# Mutating a helical minibinder against a CheY-like protein

The target is a CheY-like chemotaxis protein from Gammaproteobacteria, and the sequence used here may be one domain of it.

Target sequence: MQQTPFRIATIQDDSEDNRLLARIFARDEFDVSSFETPRELIQYMRIQPVPHCVITDLTIKKSSGVELIEKIRHNTRWKDVPILVLAKSVSKQELIELNRLKINSYIVKPYQPPRLFSDVLKLLGLEVVTEKKAVKRKVLKH

Starting binder, 66 residues: SRRRRLARALVQALRQVEFPVMKALLKAVRARFGDGPEGERRKERVRQLVHRVFFRLRRAIRRALA

Structure prediction before any mutation:
């Protein structure tokens, strides 16, 4: 029985933004862990299995998302985890840093939930035919 | 609703319990098997097992109280 969920870690300083992410992935296939600070994620990183994907803001209150990503890339267990970045804007310098840190995807806010869902599936290595499954799910969920 | 609030509270409690349980088990594995390649393999097994157990408990609670 494959009962192992895809683990997603999310880091946003606003709890409602984290709740939106959790609702987008509110399915049995996913297990979302949400954090409001880099420190919480770093504590999680020390003991928990590597998530299949990390979703992080580029700015987390007064903390730099680039610095958090750098810590993730320097952890021997987590160094290759797929990361999707959410940002209100991305400067040229930030793009250079994200490329250096092998960031796999970024989305400028505000985002459309179906697009975010699709981008995360791509990071997970899932090529679900979203139109087929979306149509089936809408029709069959009644 | 009352059932949905209870489910959220129980799931939250499980997440709070999972952290110290995992920390204690990883400490015990390190003490017995060290920090070499064998110790790291055993720690990773423990991480996966404990996470899977707690995930199944959280899912079961949500389903029972849905």
């Amino acid at each position: 029985m494959q009962q192992t969920p895809f683990r997603i870690a999310t880091i946003q300083d606003d709890s409602e933004d984290n709740r939106l992410l959790a609702r987008i992935f509110a399915r049995d296939e996913f297990d979302v862990s949400s954090f409001e600070t880099p420190r919480e994620l770093i504590q999680y990183m020390r003991i928990q299995p590597v998530p299949h994907c990390v979703i992080t803001d580029l700015t987390i209150k007064k903390s730099s998302g680039v610095e958090l990503i750098e810590k993730i890339r320097h952890n021997t267990r987590w160094k290759d985890v797929p990361i999707l970045v959410l940002a209100k804007s991305v400067s040229k310098q930030e793009l250079i840093e994200l490329n250096r840190l092998k960031i796999n995807s970024y989305i400028v806010k505000p985002y459309q939930p179906p697009r975010l869902f699709s981008d995360v599936l791509k990071l997970l290595g899932l090529e679900v035919v979203t139109e087929k499954k979306a149509v089936k799910r809408k029709v069959l969920k009644h | 609703s009352r059932r949905r609030r209870l489910a959220r509270a129980l799931v939250q409690a499980l997440r709070q319990v999972e952290f110290p349980v995992m920390k204690a088990l990883l400490k015990a594995v390190r003490a017995r098997f060290g920090d070499g390649p064998e110790g790291e393999r055993r720690k990773e097994r423990v991480r996966q097992l404990v996470h899977r157990v707690f995930f199944r408990l959280r899912r079961a609670i949500r389903r029972a109280l849905a």

The site on the target spanned a helix bearing Ile47, the loop after it with Gln48 and Pro49, and strands carrying Arg7 and Asp31. Pro5, Asp28 and Arg77 lay in nearby loops. The binder faced this mix of nonpolar and charged groups with two helices.

Structures and binding effects alike came from a computational prediction of the interface, and none was measured. Each candidate was made from the current lead, the best design up to that point, and compared with it. Mutations always refer to the binder.

## Lys23Glu

Lys23Glu, in helix 1, left predicted affinity about the same. The lysine had no steady partner, whereas the glutamate formed a salt bridge with target Arg46. Exposed charge pairs compete with water, which may be why this one added nothing. The starting design remained the current lead.

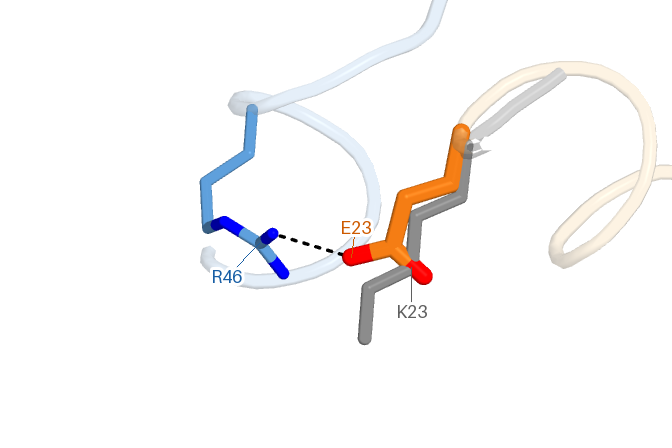
Lys23Glu beside target Arg46, with the old side chain gray, the new one orange and target residues blue. The close-ups each come from a single predicted structure, whose polar contacts are dashed; some don't hold up in repeat predictions, and the text doesn't count them.

## Phe55Gln

With Phe55Gln in helix 2, the binder was predicted to bind much more weakly. The phenylalanine had packed against target Pro5 and Asp31, and the mutant could not be placed with confidence. A polar amide was probably a poor cover for the proline's nonpolar ring.

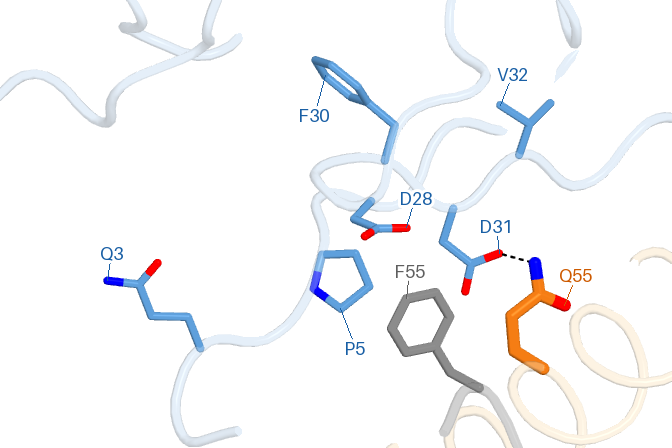
Phe55Gln with target Pro5, Asp28, Phe30 and Asp31.

## Arg47Glu

Arg47Glu, also in helix 2, ranked far worse. The arginine had hydrogen-bonded to the backbone of target Ile47 and lain against Ile47, Gln48, Pro49 and Arg77. Reversing its charge might have eased repulsion from Arg77, but no reliable complex emerged. Glutamate is shorter and cannot donate that hydrogen bond, which may have mattered more.

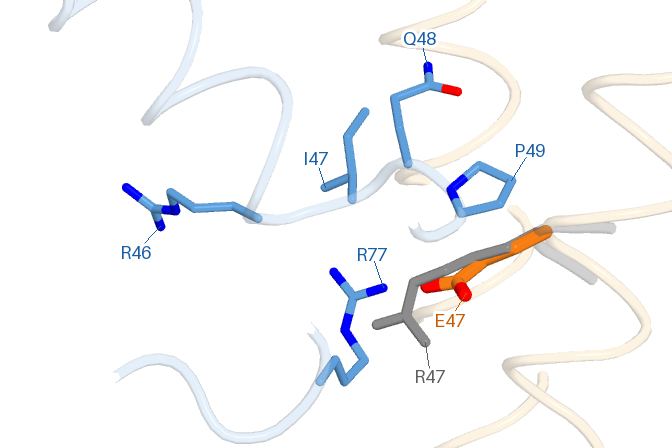
Arg47Glu with target Arg46 through Pro49 and Arg77.

## Phe19Leu, Met22Trp, Gln48Asn and Arg63Glu

This candidate combined Phe19Leu and Met22Trp in helix 1 with Gln48Asn and Arg63Glu in helix 2, and it scored below the current lead. Binder Phe19 and Met22 had both rested on target Ile47, binder Gln48 had grazed target Arg7 and Pro49, and binder Arg63 had paired with target Asp28. The new pose was uncertain. Crowding by tryptophan or repulsion between acids could have contributed, but the effects could not be separated.

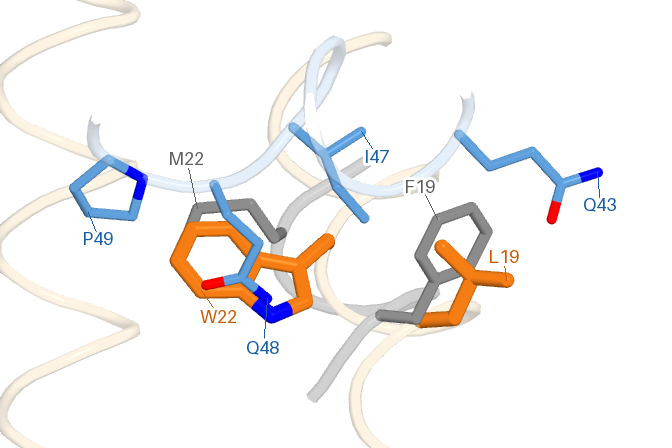
Met22Trp and Phe19Leu with target Gln43, Ile47, Gln48 and Pro49.

## Arg15Ile

Predicted affinity was far lower with Arg15Ile. From helix 1, the arginine had made a salt bridge with target Asp31 and a hydrogen bond to the Val32 backbone. An isoleucine side chain can do neither, a likely reason the binder no longer found a convincing position.

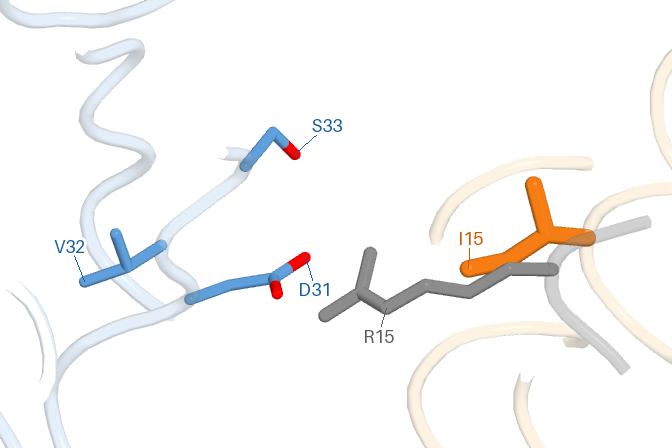
Arg15Ile with target Asp31, Val32 and Ser33.

## Arg47Ser

Arg47Ser was predicted to be severely damaging, and its docking was unreliable. Serine removed the positive charge near target Arg77, but it was probably too short to reach the target's Ile47 backbone or lie along Gln48 and Pro49 as arginine had.

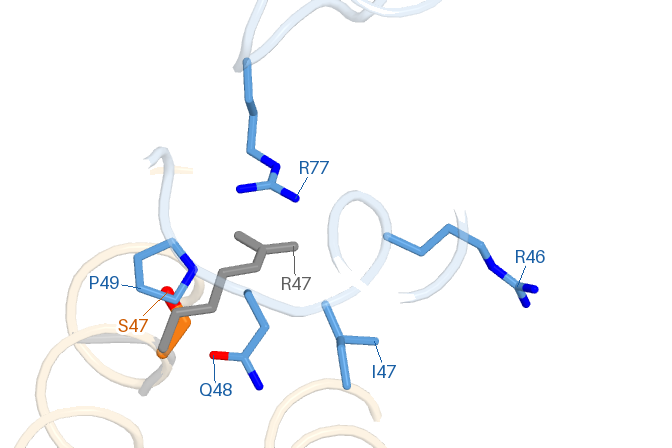
Arg47Ser with target Arg46 through Pro49 and Arg77.

## Glu44Lys

Glu44Lys, in helix 2, ranked worse. The glutamate had only brushed target Pro49 and Arg77, yet the lysine version lacked a dependable binding mode. An extra positive charge near target Arg77, with binder Arg47 already close by, may have been unfavorable.

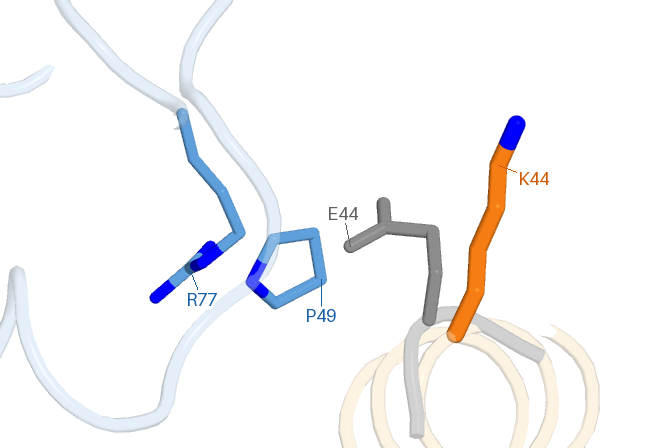
Glu44Lys with target Pro49 and Arg77.

## Arg15Tyr

The Arg15Tyr candidate scored far below the current lead, and its placement was doubtful. Tyrosine can donate a hydrogen bond, but it is uncharged and stiffer than arginine. Together with the isoleucine result, this suggested that reaching the target's strand at Asp31 and Val32 took a long, flexible, basic side chain.

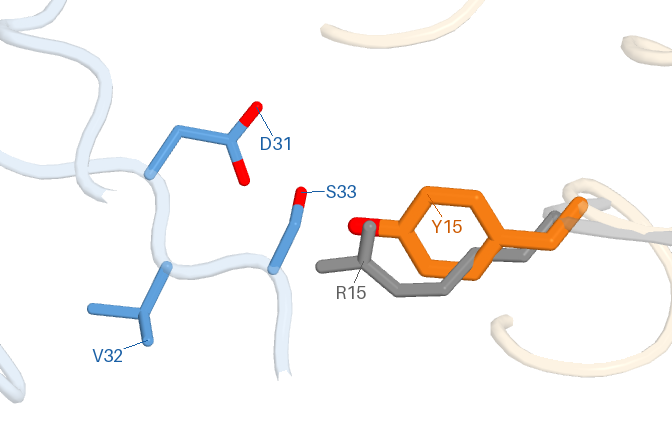
Arg15Tyr, laid onto the earlier design's pose, with target Asp31, Val32 and Ser33.

## His51Gln, Phe55Gln, Leu57Glu and Arg58Lys

With His51Gln, Phe55Gln, Leu57Glu and Arg58Lys together in helix 2, predicted affinity dropped steeply. Binder His51 had packed on target Arg7 and Pro49 and hydrogen-bonded to Asp31, which also paired with binder Arg58. Binder Leu57 had no lasting contact. No trustworthy pose remained, but Phe55Gln had done similar harm alone, so the other mutations could not be judged.

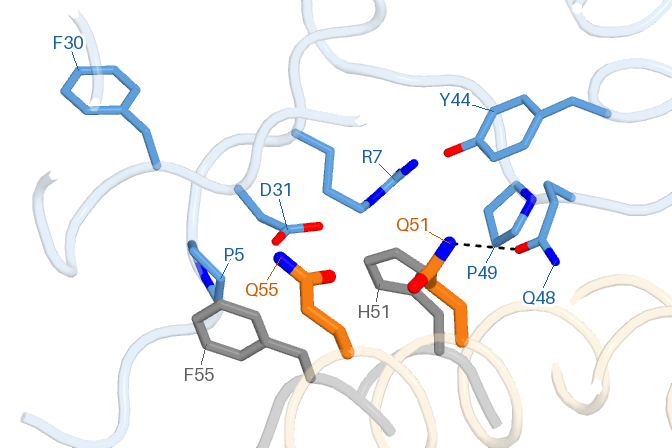
His51Gln and Phe55Gln with target Pro5, Arg7, Asp31 and Pro49.

## Arg47His

Arg47His was predicted to bind far more weakly, with no well-defined complex. Histidine offers a flat surface and a hydrogen-bond donor, but on a short stalk. Like glutamate and serine, it probably could not span the target from the Ile47 backbone to Arg77.

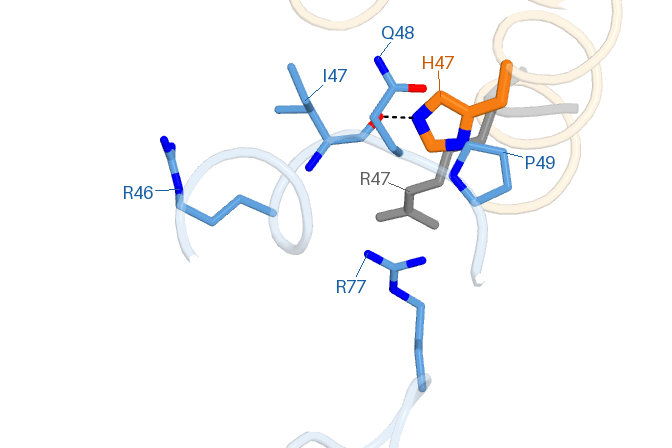
Arg47His with target Arg46 through Pro49 and Arg77.

## Met22Arg

Met22Arg, in helix 1, ranked much worse. Methionine had given target Ile47 a nonpolar neighbor, and the arginine version did not settle into a clear pose. Pressing a charged group against that hydrophobic side chain would likely be costly.

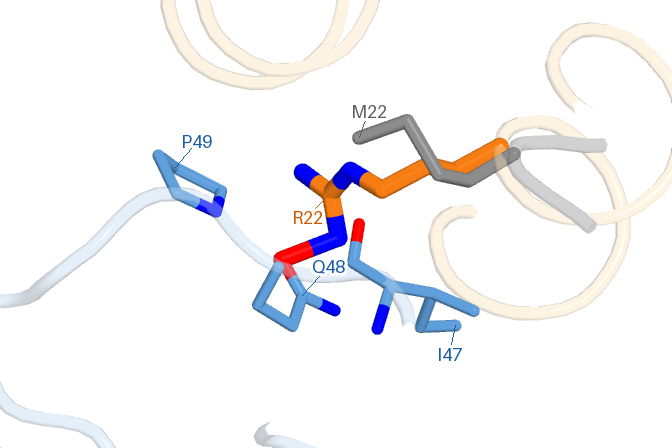
Met22Arg with target Ile47, Gln48 and Pro49.

## Phe19Ile

Phe19Ile, in helix 1, was predicted to bind far more tightly. Isoleucine packed on target Ile47 just as phenylalanine had, so the contact changes lay elsewhere. Binder Lys23 now touched target Ile47, binder Glu44 formed a salt bridge with target Arg77, and binder Arg47 moved its hydrogen bond from the target's Ile47 backbone to that of Arg46. The smaller side chain may have let the helices seat better. This candidate became the current lead.

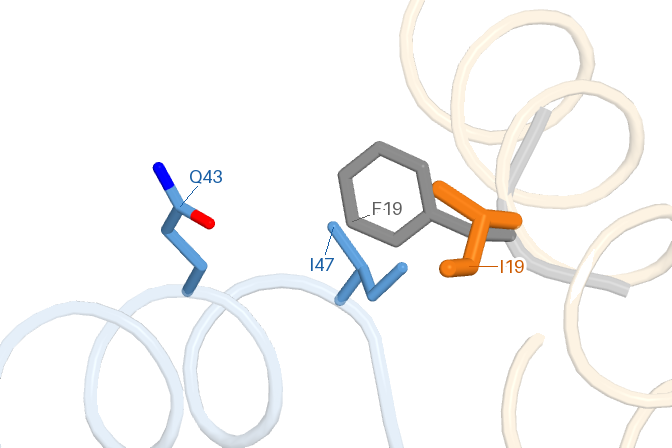
Phe19Ile with target Gln43 and Ile47.

## Val21Ile, Met22Ala, Lys23Glu and His51Trp

Val21Ile, Met22Ala and Lys23Glu in helix 1, joined by His51Trp in helix 2, gave higher predicted affinity. Binder Ile21, like the valine, had no steady target contact. Binder Ala22 still touched target Ile47, while Glu23 traded packing on that residue for a salt bridge with target Arg46. Binder Trp51 kept the histidine's packing on target Pro5, Arg7 and Pro49 and its hydrogen bond to Asp31, and also reached Thr4 and Gln48.

Elsewhere, binder Arg8 met target Arg19, and binder Arg15 left its salt bridge with target Asp31 for the Ser34 backbone and Phe35. Binder Glu44 lost its pairing with target Arg77. Tryptophan's broader ring was a plausible contributor, but no mutation could be credited alone. All four were carried forward.

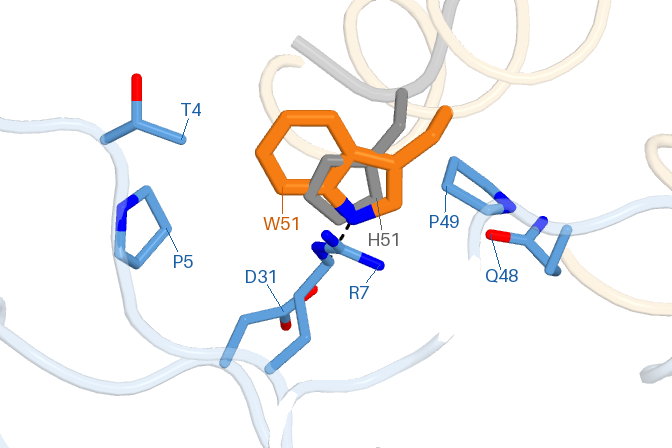
His51Trp with target Thr4, Pro5, Arg7, Asp31, Gln48 and Pro49.

## Arg58Tyr

Arg58Tyr, in helix 2, lowered predicted affinity. The salt bridge to target Asp31 disappeared, and tyrosine found no steady replacement. Binder Arg15 also lost target Ser34 and Phe35, although binder Glu44 regained target Arg77. Asp31 seemed to need a positive partner here, so the arginine stayed.

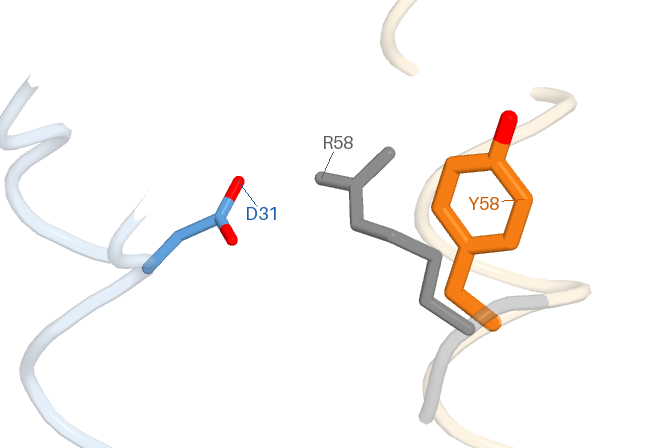
Arg58Tyr with target Asp31.

## Glu23Trp, Arg47Glu, Arg58Asn and Arg59Leu

A candidate carrying Glu23Trp in helix 1 and Arg47Glu, Arg58Asn and Arg59Leu in helix 2 scored far below the current lead. It gave up the side chains that had paired with target Arg46 and Asp31, hydrogen-bonded to the Arg46 backbone and lightly touched Asp28. Its pose could not be trusted. Arg47Glu had been very damaging in the starting design and might have explained this result by itself.

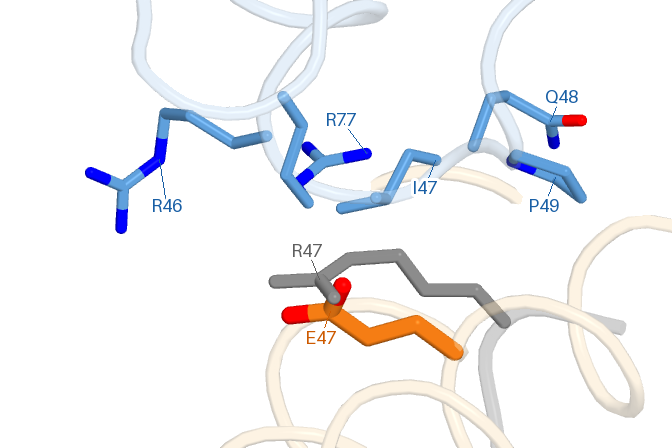
Arg47Glu, laid onto the earlier design's pose, with target Arg46 through Pro49 and Arg77.

## Phe55Leu

Phe55Leu was predicted to be advantageous. Leucine preserved the packing on target Pro5 and Asp31. Binder Glu18 gained packing on target Ile47 as binder Ile19 lost it, and binder Arg59 gained a hydrogen bond to the target's Phe30 backbone. Given the earlier glutamine result, this position seemed to need nonpolar character but not an aromatic ring. The leucine version became the current lead.

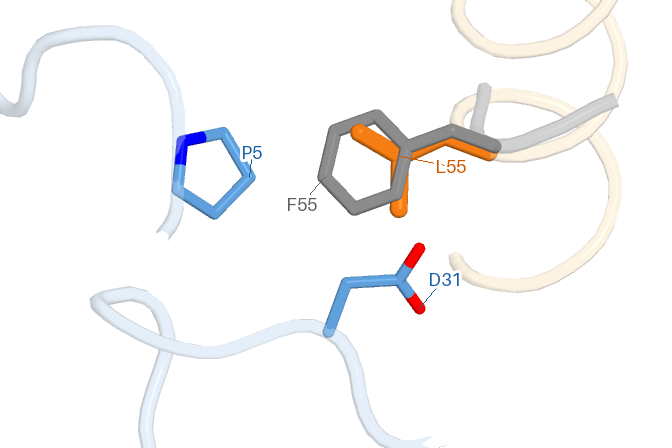
Phe55Leu with target Pro5 and Asp31.

## Arg47Ile

Arg47Ile ranked far worse. Isoleucine still packed on target Ile47, Gln48 and Pro49, but lost the hydrogen bond to the Arg46 backbone and the contact with Arg77. Binder Ile19 also replaced Glu18 against target Ile47. Packing alone was apparently not enough, pointing again to arginine's combination of reach and hydrogen bonding.

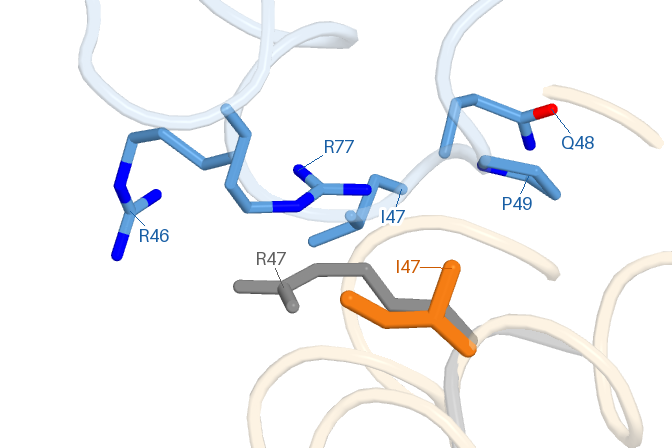
Arg47Ile with target Arg46 through Pro49 and Arg77.

## Glu18Ala

The binder was predicted to bind more weakly with Glu18Ala in helix 1. Glutamate had lain against target Ile47 and hydrogen-bonded to target Gln48, while alanine kept neither contact. A stem for packing and a polar tip probably suited this boundary between nonpolar and polar surface, and the glutamate was retained.

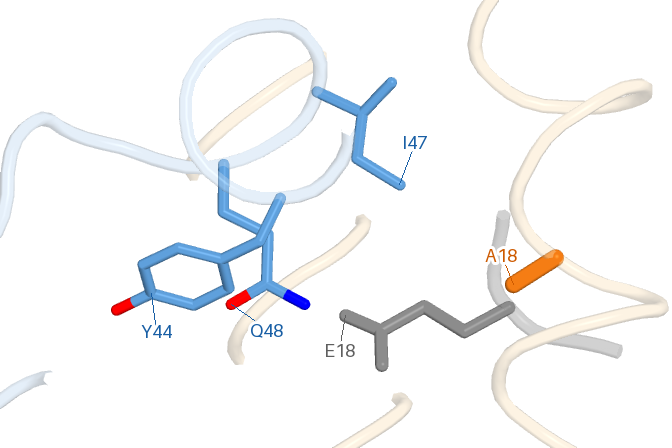
Glu18Ala with target Tyr44, Ile47 and Gln48.

## Leu26Tyr

Leu26Tyr, in helix 1, was predicted to be tolerated, ranking about level with the current lead. Tyrosine kept the leucine's packing on target Ile47 and added a hydrogen bond to its backbone, and binder Ile19 regained contact there. However, binder Arg47 lost its bond to the target's Arg46 backbone. The changes may have canceled out, and leucine stayed.

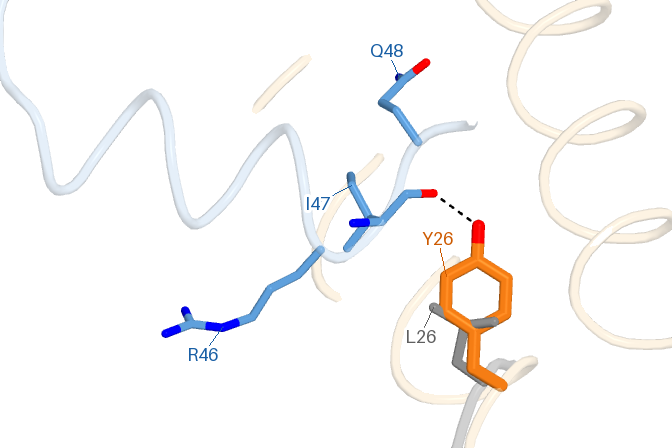
Leu26Tyr with target Arg46, Ile47 and Gln48.

## The final design

The best design overall was the Phe55Leu candidate, which also carried Phe19Ile, Val21Ile, Met22Ala, Lys23Glu and His51Trp. It ranked far better than the start, and its predicted interface was confident.

Final sequence: SRRRRLARALVQALRQVEIPIAEALLKAVRARFGDGPEGERRKERVRQLVWRVFLRLRRAIRRALA

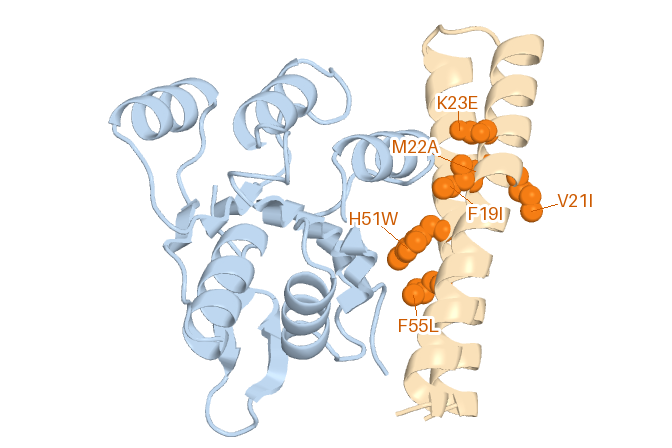
The final complex, with the target pale blue, the binder pale orange and side chains that differ from the start as orange spheres.

## What this target wants from a binder

The predictions favored compact nonpolar side chains on helix 1 around target Ile47. Binder Ala22 and Leu26 covered it, with Glu18 alongside, hydrogen-bonding to target Gln48. Isoleucine at binder position 19, which ended up against target Gln43, was much preferred to phenylalanine.

On helix 2, they favored leucine at position 55, over target Pro5 and Asp31. Tryptophan at 51 packed broadly around target Pro5, Arg7 and Pro49 and hydrogen-bonded to Asp31, though it was only tested alongside other mutations.

They also favored long, basic side chains reaching the target's backbone and acidic groups. Binder Arg47 bonded to the backbone of target Arg46 and far outranked every replacement, despite the like charge of target Arg77. Binder Arg15 met target Ser34 and Phe35, and binder Arg58 paired with target Asp31. Binder Arg59 reached the backbone of target Asp28 and Phe30, but was never mutated alone.

The changes to avoid, by these predictions, were replacing binder Arg15, Arg47 or Arg58, trimming Glu18, putting a positive charge at 22 or 44, and making 55 polar. An added polar contact was no guarantee of improvement, as neither Lys23Glu nor Leu26Tyr raised predicted affinity on its own.